The surface this binder covers on shikimate kinase from Streptosporangiaceae is a largely hydrophobic patch of two β-strands, bordered by helices, loops and the enzyme's N-terminus. The 90-residue minibinder lays a strand of its own against both target strands, pairing backbone with backbone, while its helices and loops rest on the surrounding rim.

Target sequence: MNMAPWMVLVGPAAAGKSTLGAGLAVASGRTFVDVDALGEVYYGEVGWSMERLRDRIRAVGRVVLVLPSPDPERSVEILRQRSLAAKGTDWISADGHDFLREWVRDPGVRVLATMVFHTEGEGPEQSVGRLLTMCR

Starting binder: SLPPLNTADPAVREEARRLIRELREALAHPDDPARLRRAVRRAYEFLARLRYPGSPSGRENRLGEIGIVLPPPDAARFLIEQARAMLAAS

Predicted structure:
């Protein structure tokens, strides 16, 4: 198997990135590093700039955007329900700003991705297997 | 589950130095991959507990999340880089 040395997974909260990443690591003999868990160290170094963070991620390898559905509004719907159930938040600020929809529909996030991967309709094991096949 | 670690604490900074040495020694012994995996796990768990003074408020509300799937030697080098960045910060 000749998978790229690094596979960077990006996605909104509740997209299943950590479960997918952990499964990919097991299946490929690799390690999963949750950068958000290390975010204090990493974001401190890069000065809390999303542009600089995106540049560093792009330079290191394949970037997979993980979303539930190819339909952005369907993804927002699914992610909102998961976030409400798991975290008690709908990601809508007191003044009505919908941060989740903004994130999912942000074209700047999409251009970072070298691949978009959709998970709706399958379990984590199926998603791991399918993504590994796509990466050869 | 463990309490956060303050990056200004001298004991925390000394542990970061020790973990860098452990990772470098594990990298120097490619015939012992279990040693490398242990060093990577310990360094990752340590770094995940760090908290910088003055971290931006609202980080717990951040939507975008990032993870990396990479070979263990690359993970070790990545974690060394993060620990060194922490030690270089004021």
């Amino acid at each position: 198997m000749n998978m790229a040395p690094w596979m960077v997974l990006v996605g909104p909260a509740a997209a299943g990135k950590s479960t997918l990443g952990a499964g990919l690591a097991v299946a490929s003999g690799r390690t999963f590093v949750d950068v958000d868990a290390l975010g204090e160290v990493y974001y401190g170094e890069v000065g809390w700039s999303m542009e600089r963070l995106r540049d560093r991620i792009r330079a290191v390898g394949r970037v997979v955007l993980v979303l539930p559905s190819p339909d952005p509004e369907r993804s927002v719907e699914i992610l909102r329900q998961r976030s409400l159930a798991a975290k008690g938040t709908d990601w809508i600020s007191a003044d009505g700003h919908d941060f989740l929809r903004e994130w999912v529909r942000d074209p700047g996030v999409r251009v970072l991705a070298t691949m978009v991967f959709h998970t709706e309709g399958e379990g984590p094991e199926q998603s791991v297997g399918r993504l590994l096949t796509m990466c050869r | 589950s463990l309490p956060p670690l303050n990056t200004a604490d001298p004991a925390v900074r000394e542990e970061a130095r020790r973990l860098i040495r452990e990772l470098r020694e594990a990298l120097a012994h490619p015939d012992d991959p279990a040693r490398l995996r242990r060093a990577v796990r310990r360094a990752y768990e340590f770094l995940a507990r760090l908290r910088y003074p003055g971290s931006p408020s609202g980080r717990e509300n951040r939507l975008g999340e990032i993870g990396i799937v990479l070979p263990p030697p690359d993970a070790a080098r990545f974690l060394i880089e993060q620990a060194r960045a922490m030690l270089a910060a004021s």

All structures and outcomes here come from computer predictions judged at the interface, and none is measured. Each trial alters the current lead, the best design so far, beginning with the starting binder. Changes are always to the binder, and the residues it is said to touch are always the target's.

Problem 1. Ile68, on the binder's strand, packs against target Trp6 and Val35 and pairs backbones with Val33. What does Ile68→Val do?

Solution. The variant scores below the current lead and is dropped. Valine keeps the backbone bond and Trp6 but loses Val35. With one carbon fewer, it probably fills this hydrophobic space less well.

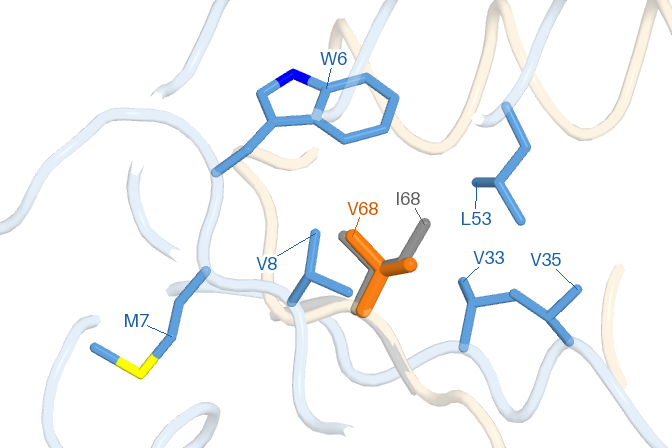
Ile68→Val, with the old side chain gray, the new one orange, and target residues including Trp6, Val33 and Val35 blue. In every panel, a dashed line is a polar contact in that particular model; the text goes by what most predictions agree on, which may be fewer bonds.

Problem 2. Asp74, in the binder's third helix, lies against target Trp6 and hydrogen-bonds to it. How does Asp74→Glu fare?

Solution. It scores about level, so the lead stays. The longer acid gives up the packing but retains the hydrogen bond, which suggests that either length can serve.

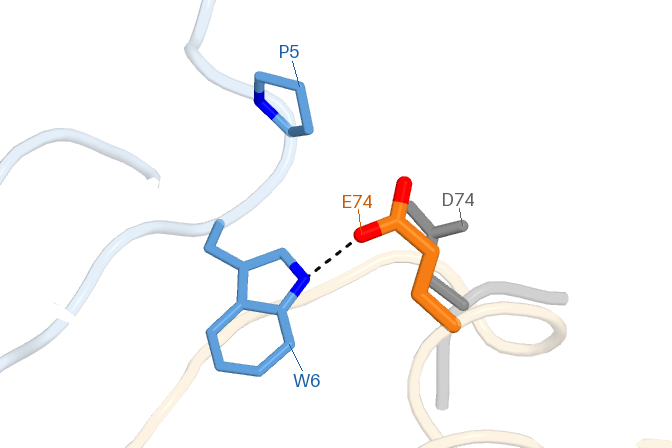
Asp74→Glu beside target Pro5 and Trp6.

Problem 3. Binder loop residue Ser55 grazes target Glu40, while Ile68 meets Trp6 and Val35. What follows from Ser55→Thr + Ile68→Val?

Solution. The pair scores below the current lead. Thr55 has no lasting contact, and Val68 touches Trp6, Val8 and Val35. Valine alone was already costly and may account for this result, even with Val35 still in reach.

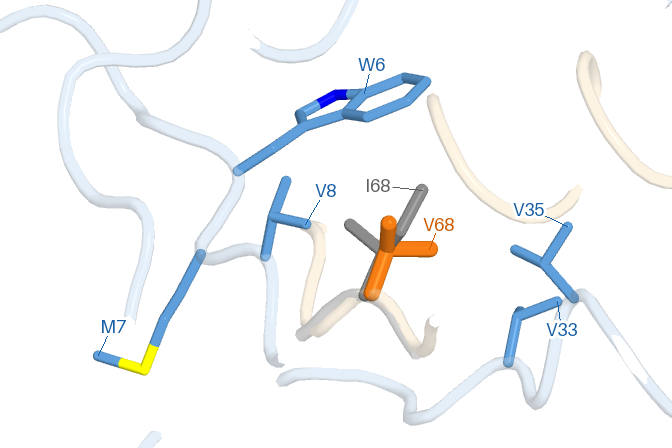
Ile68→Val among target Trp6, Val8, Val33 and Val35.

Problem 4. Leu50, in a binder loop, rests on target Val41, and Ala75, in the third helix, on Thr31. What about Leu50→Ala + Ala75→Gln?

Solution. This design falls far below the current lead, and its position on the target cannot be predicted reliably. Lost hydrophobic cover or crowding near Thr31 could contribute, but the trial cannot separate them.

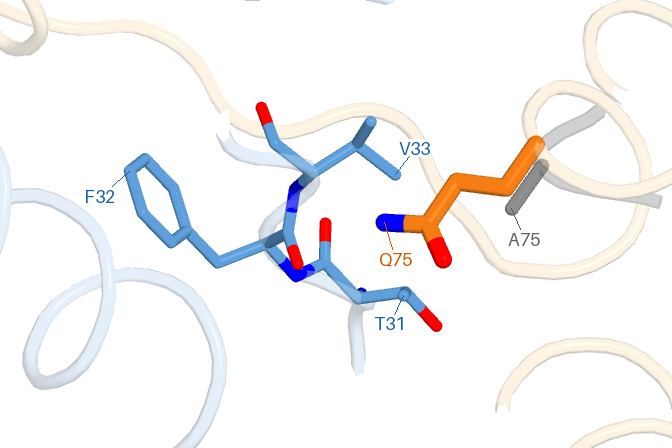
Ala75→Gln near target Thr31, Phe32 and Val33, with the variant superimposed on the earlier design's pose.

Problem 5. Ala48, in the binder's second helix, touches target Ala37. Does Ala48→Gln make a difference?

Solution. Hardly: the two designs score alike, and the lead is kept. Glutamine also rests on Ala37, so there seems to be room for its amide but no partner for it.

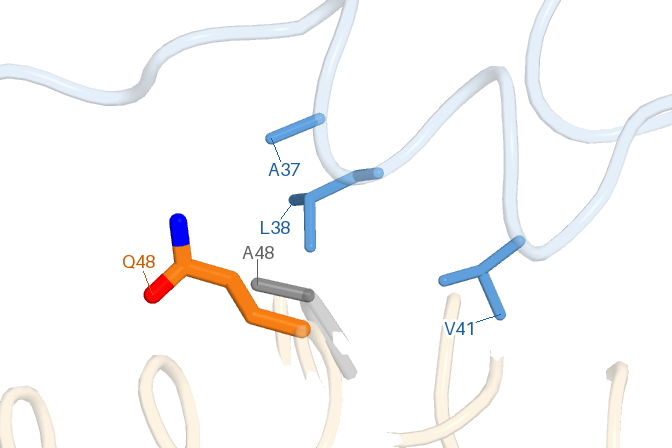
Ala48→Gln next to target Ala37, Leu38 and Val41.

Problem 6. Binder loop residue Arg59 has no consistent partner on the target. Where does Arg59→Tyr land?

Solution. It lands about even with the current lead and is not adopted. The ring meets target Trp91, and elsewhere binder Ile66 reaches Met50 and binder Ala89 reaches Val46. These added contacts do not explain the flat result.

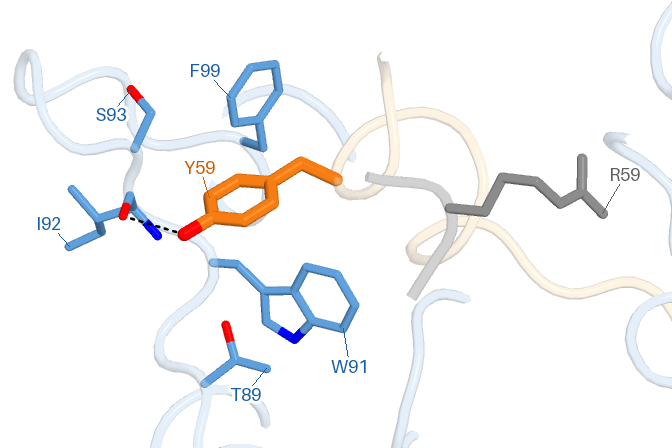
Arg59→Tyr near target Trp91 and Phe99, with the old binder superimposed on the new pose.

Problem 7. Leu47, in the binder's second helix, brushes target Leu38 and Val41. Pro71, just past the strand, packs against Pro5 and Arg30. How does Leu47→Ile + Pro71→Gly compare?

Solution. It scores below the current lead. Ile47 settles on Leu38, but Gly71 only skims Arg30, and target Trp6 loses its packing with binder Ile68 and Leu70 and its hydrogen bond to Asp74. Flexible glycine may loosen the strand's end, though isoleucine also suits helices less well than leucine.

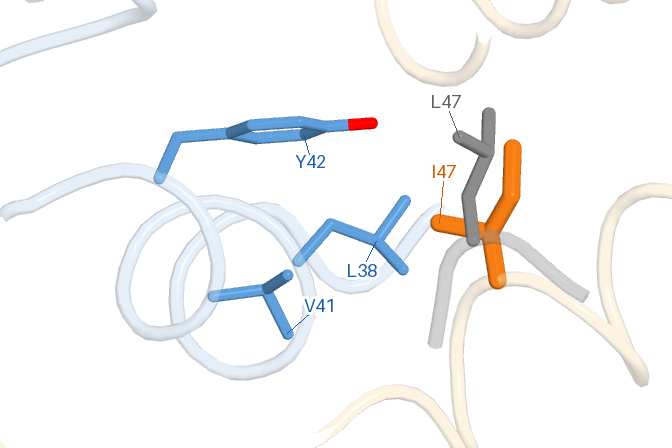
Leu47→Ile facing target Leu38, Val41 and Tyr42.

Problem 8. In the binder's loops, Leu50 covers target Val41 and Asn61 lightly touches Trp91. What comes of Leu50→His + Asn61→Tyr?

Solution. The result is below the current lead. Neither new ring holds a steady contact, and despite some gains elsewhere, the binder's strand loses packing with target Val10 and Lys17. Uncovering Val41 is one plausible cost, but neither change is tested alone.

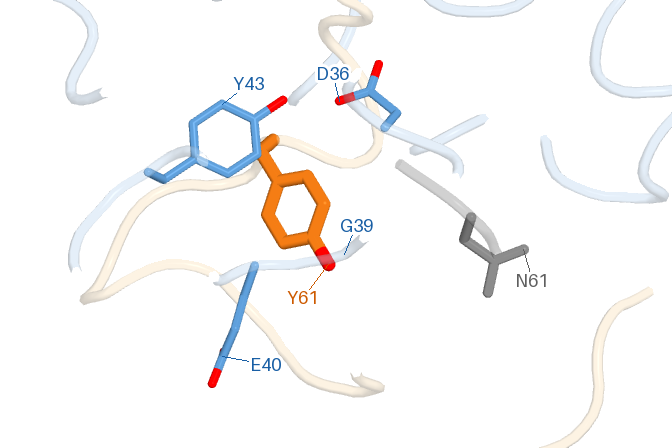
Asn61→Tyr near target Asp36, Glu40 and Tyr43, with the old binder overlaid on the new pose.

Problem 9. On the binder's strand, Glu65 forms a salt bridge with target Lys87 and touches Ala13, Lys17 and the like-charged Asp36. Ile68 meets Trp6 and Val35. What does Glu65→Leu + Ile68→Phe do?

Solution. It scores below the current lead. Phe68 reaches widely, to Met3, Pro5, Val8, Val35 and Tyr42, while Leu65 keeps only Asp36 and a backbone bond to Gly11. The lost salt bridge may outweigh the added packing, or the ring may itself fit awkwardly.

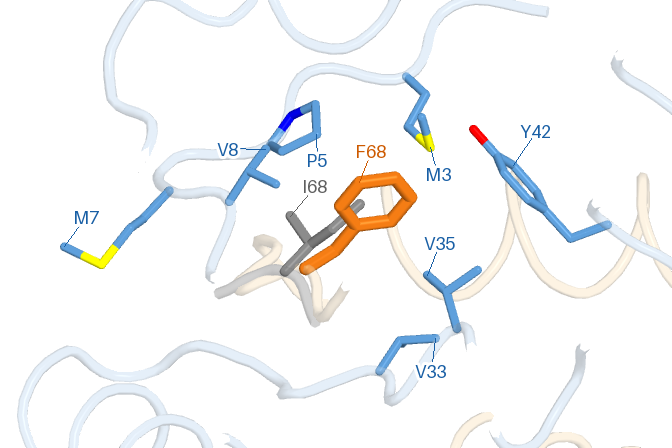
Ile68→Phe among target Met3, Pro5, Val8, Val35 and Tyr42.

Problem 10. Leu70 ends the binder's strand, touching target Trp6 and Val33 and pairing backbones with Thr31. How does Leu70→Phe fare?

Solution. It scores above the current lead and replaces it, so Phe70 is carried forward. The ring keeps Val33 and trades Trp6 for Met3 and Pro5, with the backbone bond intact. Binder Val69 gains a backbone bond and packing with Trp6, while losing Gly21 and Leu24. The broader side chain probably helps seat the target's N-terminal segment along the strand.

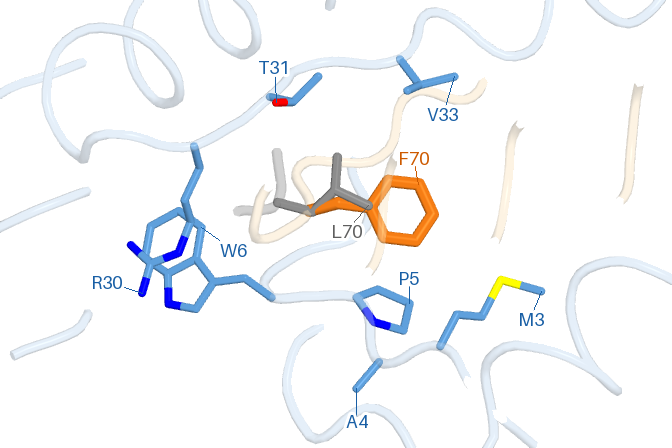
Leu70→Phe with target Met3, Pro5, Trp6 and Val33.

Problem 11. In this lead, binder Leu50 only grazes target Glu40, and Ile68 packs against Pro5, Val8 and Val35. What about Leu50→Ala + Ile68→Val?

Solution. Together they score below the current lead. Ala50 has no stable contact, and Val68 loses Val35. That agrees with the earlier preference for isoleucine, although the alanine may share the blame.

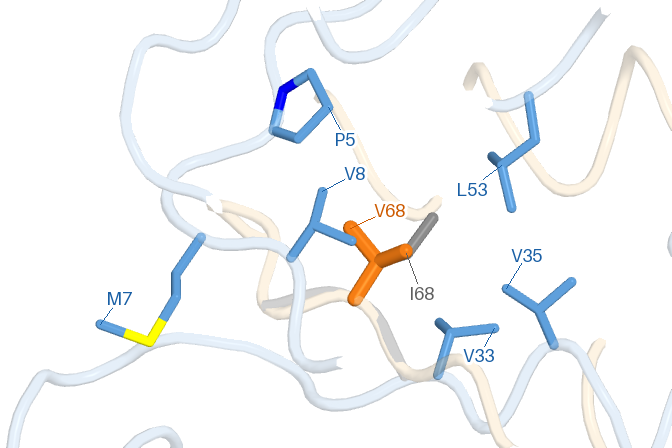
Ile68→Val beside target Pro5, Val8 and Val35.

Problem 12. Tyr44, in the binder's second helix, covers target Val33 and Leu38 and hydrogen-bonds to the Asp34 backbone. Glu81, in the third helix, forms a salt bridge with Arg56. Where does Tyr44→Arg + Glu81→Gly land?

Solution. Below the current lead. Arg44 bonds to the Phe32 backbone but does not replace the ring's packing, and Gly81 offers no contact. Losing either the hydrophobic cover or the charge pair could explain the drop.

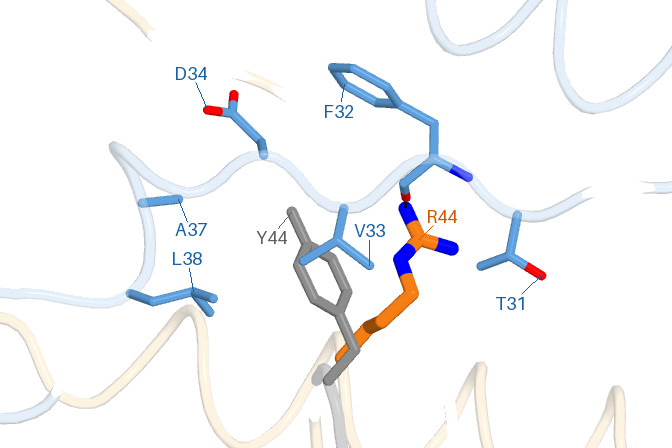
Tyr44→Arg near target Phe32, Val33, Asp34 and Leu38.

Problem 13. Binder Glu65 touches target Ala13 and sits close to both the acidic Asp36 and its salt-bridge partner Lys87. What does Glu65→Val do alone?

Solution. The variant scores below the current lead. Valine keeps the backbone bond to Gly11 and packs against Lys17 and Asp36, but Ala13 and the salt bridge are lost. Pairing with Lys87 appears to be worth more than relief from the neighbouring negative charge.

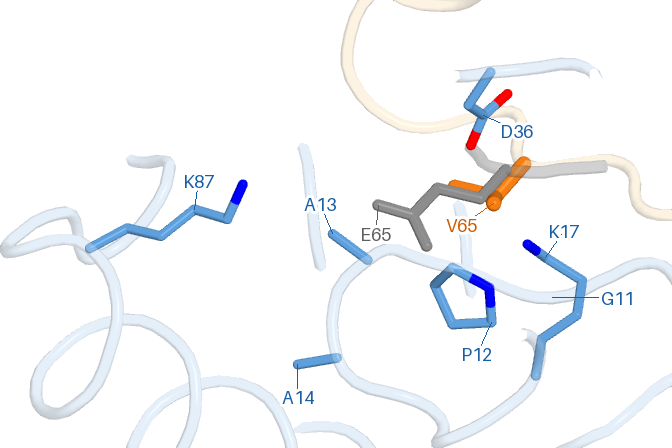
Glu65→Val among target Gly11, Lys17, Asp36 and Lys87.

Problem 14. Binder strand residue Val69 pairs backbones with target Trp6 and Met7 and packs against Trp6, Ala25 and Arg30. Phe78, in the third helix, touches Met3, Val33 and Trp48. How does Val69→Gln + Phe78→Glu compare?

Solution. It scores far below the current lead, with no trustworthy placement from which to read contacts. Both changes put polar groups into mostly hydrophobic surroundings, where shedding water is likely to be costly. Their separate shares are unknown.

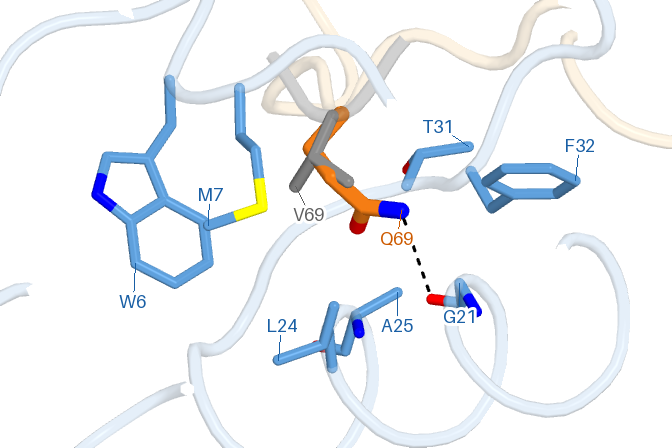
Val69→Gln with target Trp6, Met7 and Ala25.

Problem 15. Binder loop residue Glu60 skims target Trp91, and Gln82, in the third helix, rests on Trp48. What follows from Glu60→Phe + Gln82→Trp?

Solution. The design comes in below the current lead. Phe60 finds no steady partner, and Trp82 lies against Leu38 and Tyr43. Binder Val69 loses its backbone bond and packing with Trp6, so the pair may undo the arrangement that arrived with Phe70.

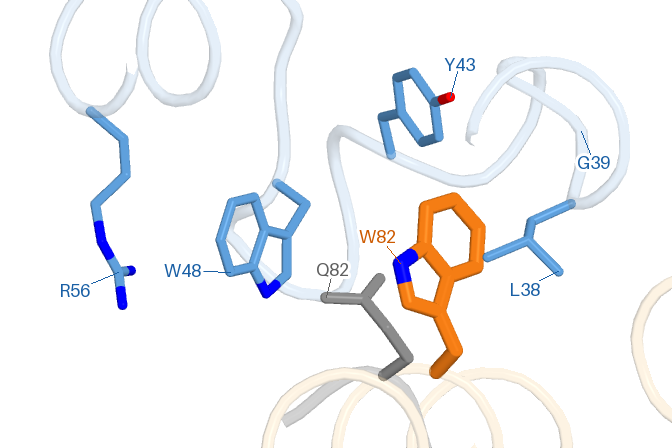
Gln82→Trp near target Leu38, Tyr43 and Trp48.

Problem 16. Tyr52, in a binder loop, lies across target Val41, Tyr42 and Tyr43. What does Tyr52→Arg do?

Solution. It scores much the same, and the lead stands. Arginine merely brushes Glu40, while binder Phe78 picks up Leu38. The tyrosine's packing seems dispensable, or is made up for elsewhere.

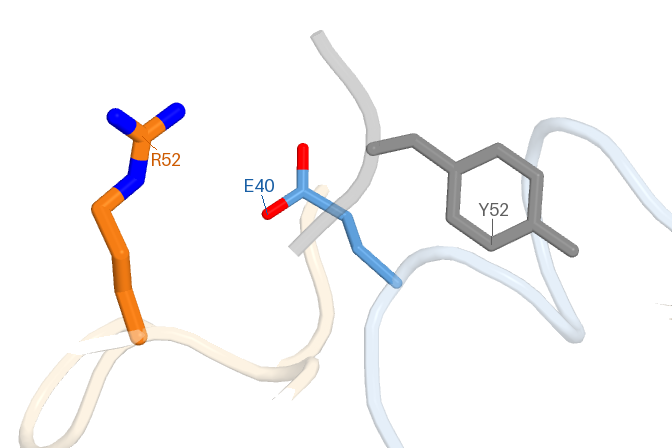
Tyr52→Arg beside target Glu40, with the old binder overlaid on the new pose.

Problem 17. Binder Glu60 makes only glancing contact with target Trp91. How does the charge reversal Glu60→Arg fare?

Solution. The variant roughly ties with the current lead and is set aside. Arg60 just grazes Phe99, suggesting that charge matters little at this loosely engaged position.

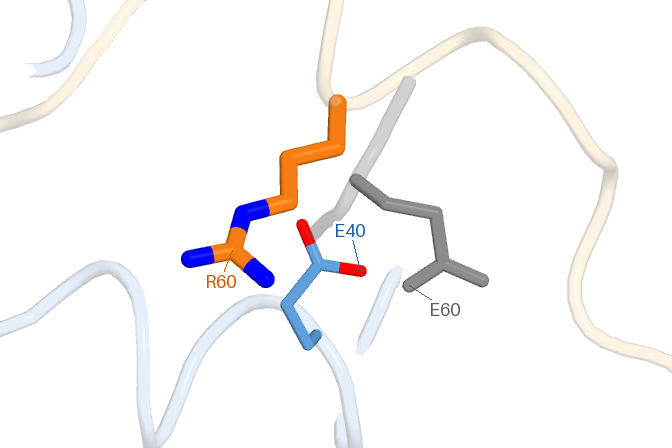
Glu60→Arg with target Glu40, the old binder superimposed on the new pose.

Problem 18. On the binder's strand, Ile66 packs against target Val35, Met50 and Leu53, and its backbone bonds to Val35 and Asp36. Pro72, starting the third helix, brushes Gly29, Arg30 and Thr31. What about Ile66→Thr + Pro72→Thr?

Solution. The pair scores above the current lead, and both changes are carried forward. Thr66 loses Met50 and Leu53 but keeps Val35 and the backbone bonds, while Thr72 gains a hydrogen bond to Thr31. That bond may help, and β-branched threonine suits a strand, but neither change can be credited alone.

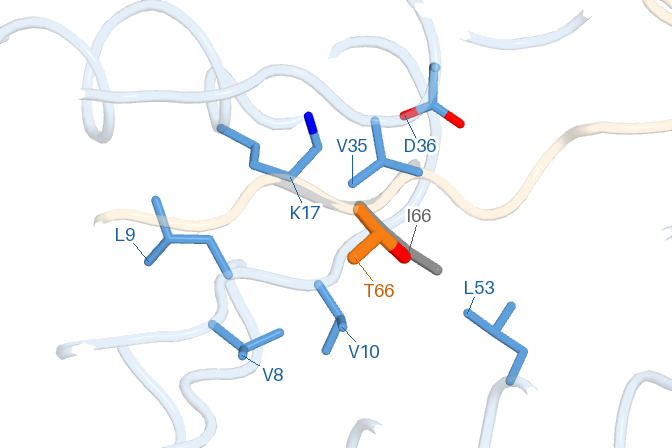
Ile66→Thr among target Val10, Val35, Asp36 and Leu53.

Problem 19. Binder Ala48 now lightly touches target Ala37 and Leu38, and Phe78 packs against Met3, Val33 and Tyr42. Where does Ala48→Asp + Phe78→Tyr land?

Solution. It lands far below the current lead, and the predicted complex is too uncertain to interpret. A charge or a hydroxyl pressed against nonpolar surface could be responsible, though the trial does not show which.

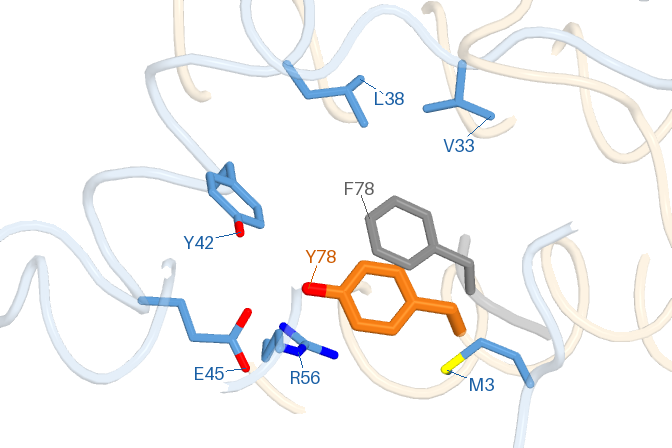
Phe78→Tyr near target Met3, Val33 and Tyr42, with the variant overlaid on the earlier design's pose.

The best design overall is the one from trial 18, carrying Ile66→Thr + Leu70→Phe + Pro72→Thr. It scores above the starting binder, and its interface is predicted with confidence.

Final binder: SLPPLNTADPAVREEARRLIRELREALAHPDDPARLRRAVRRAYEFLARLRYPGSPSGRENRLGETGIVFPTPDAARFLIEQARAMLAAS

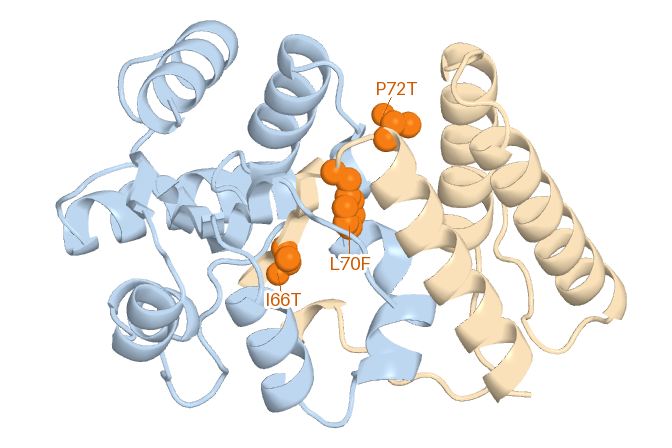
The whole final complex, with the target pale blue, the binder pale orange and the side chains that differ from the start as orange spheres.

On this target, the predictions favor a binder strand, positions 65 to 70, whose backbone pairs with both target strands. Along it they prefer glutamate at 65 to meet target Lys87, isoleucine over valine at 68, and phenylalanine over leucine at 70, against target Met3, Pro5 and Val33. Position 69 keeps a nonpolar valine, and threonines at 66 and 72 are favored as a pair, the latter bonding to target Thr31.

Around the strand, the best model keeps binder Tyr44 and Phe78 over target Val33, a small Ala75 against target Thr31, and the untested Leu63 among target Trp91, Phe99, Leu100 and Trp103. The single changes tried at binder positions 48, 52, 59, 60 and 74 make little difference, even when they add contacts. The predictions argue against shortening residue 68 or giving up the salt bridge at 65. They also caution against more polar side chains at 69, 75 and 78, although the steep drops seen there all come from paired changes.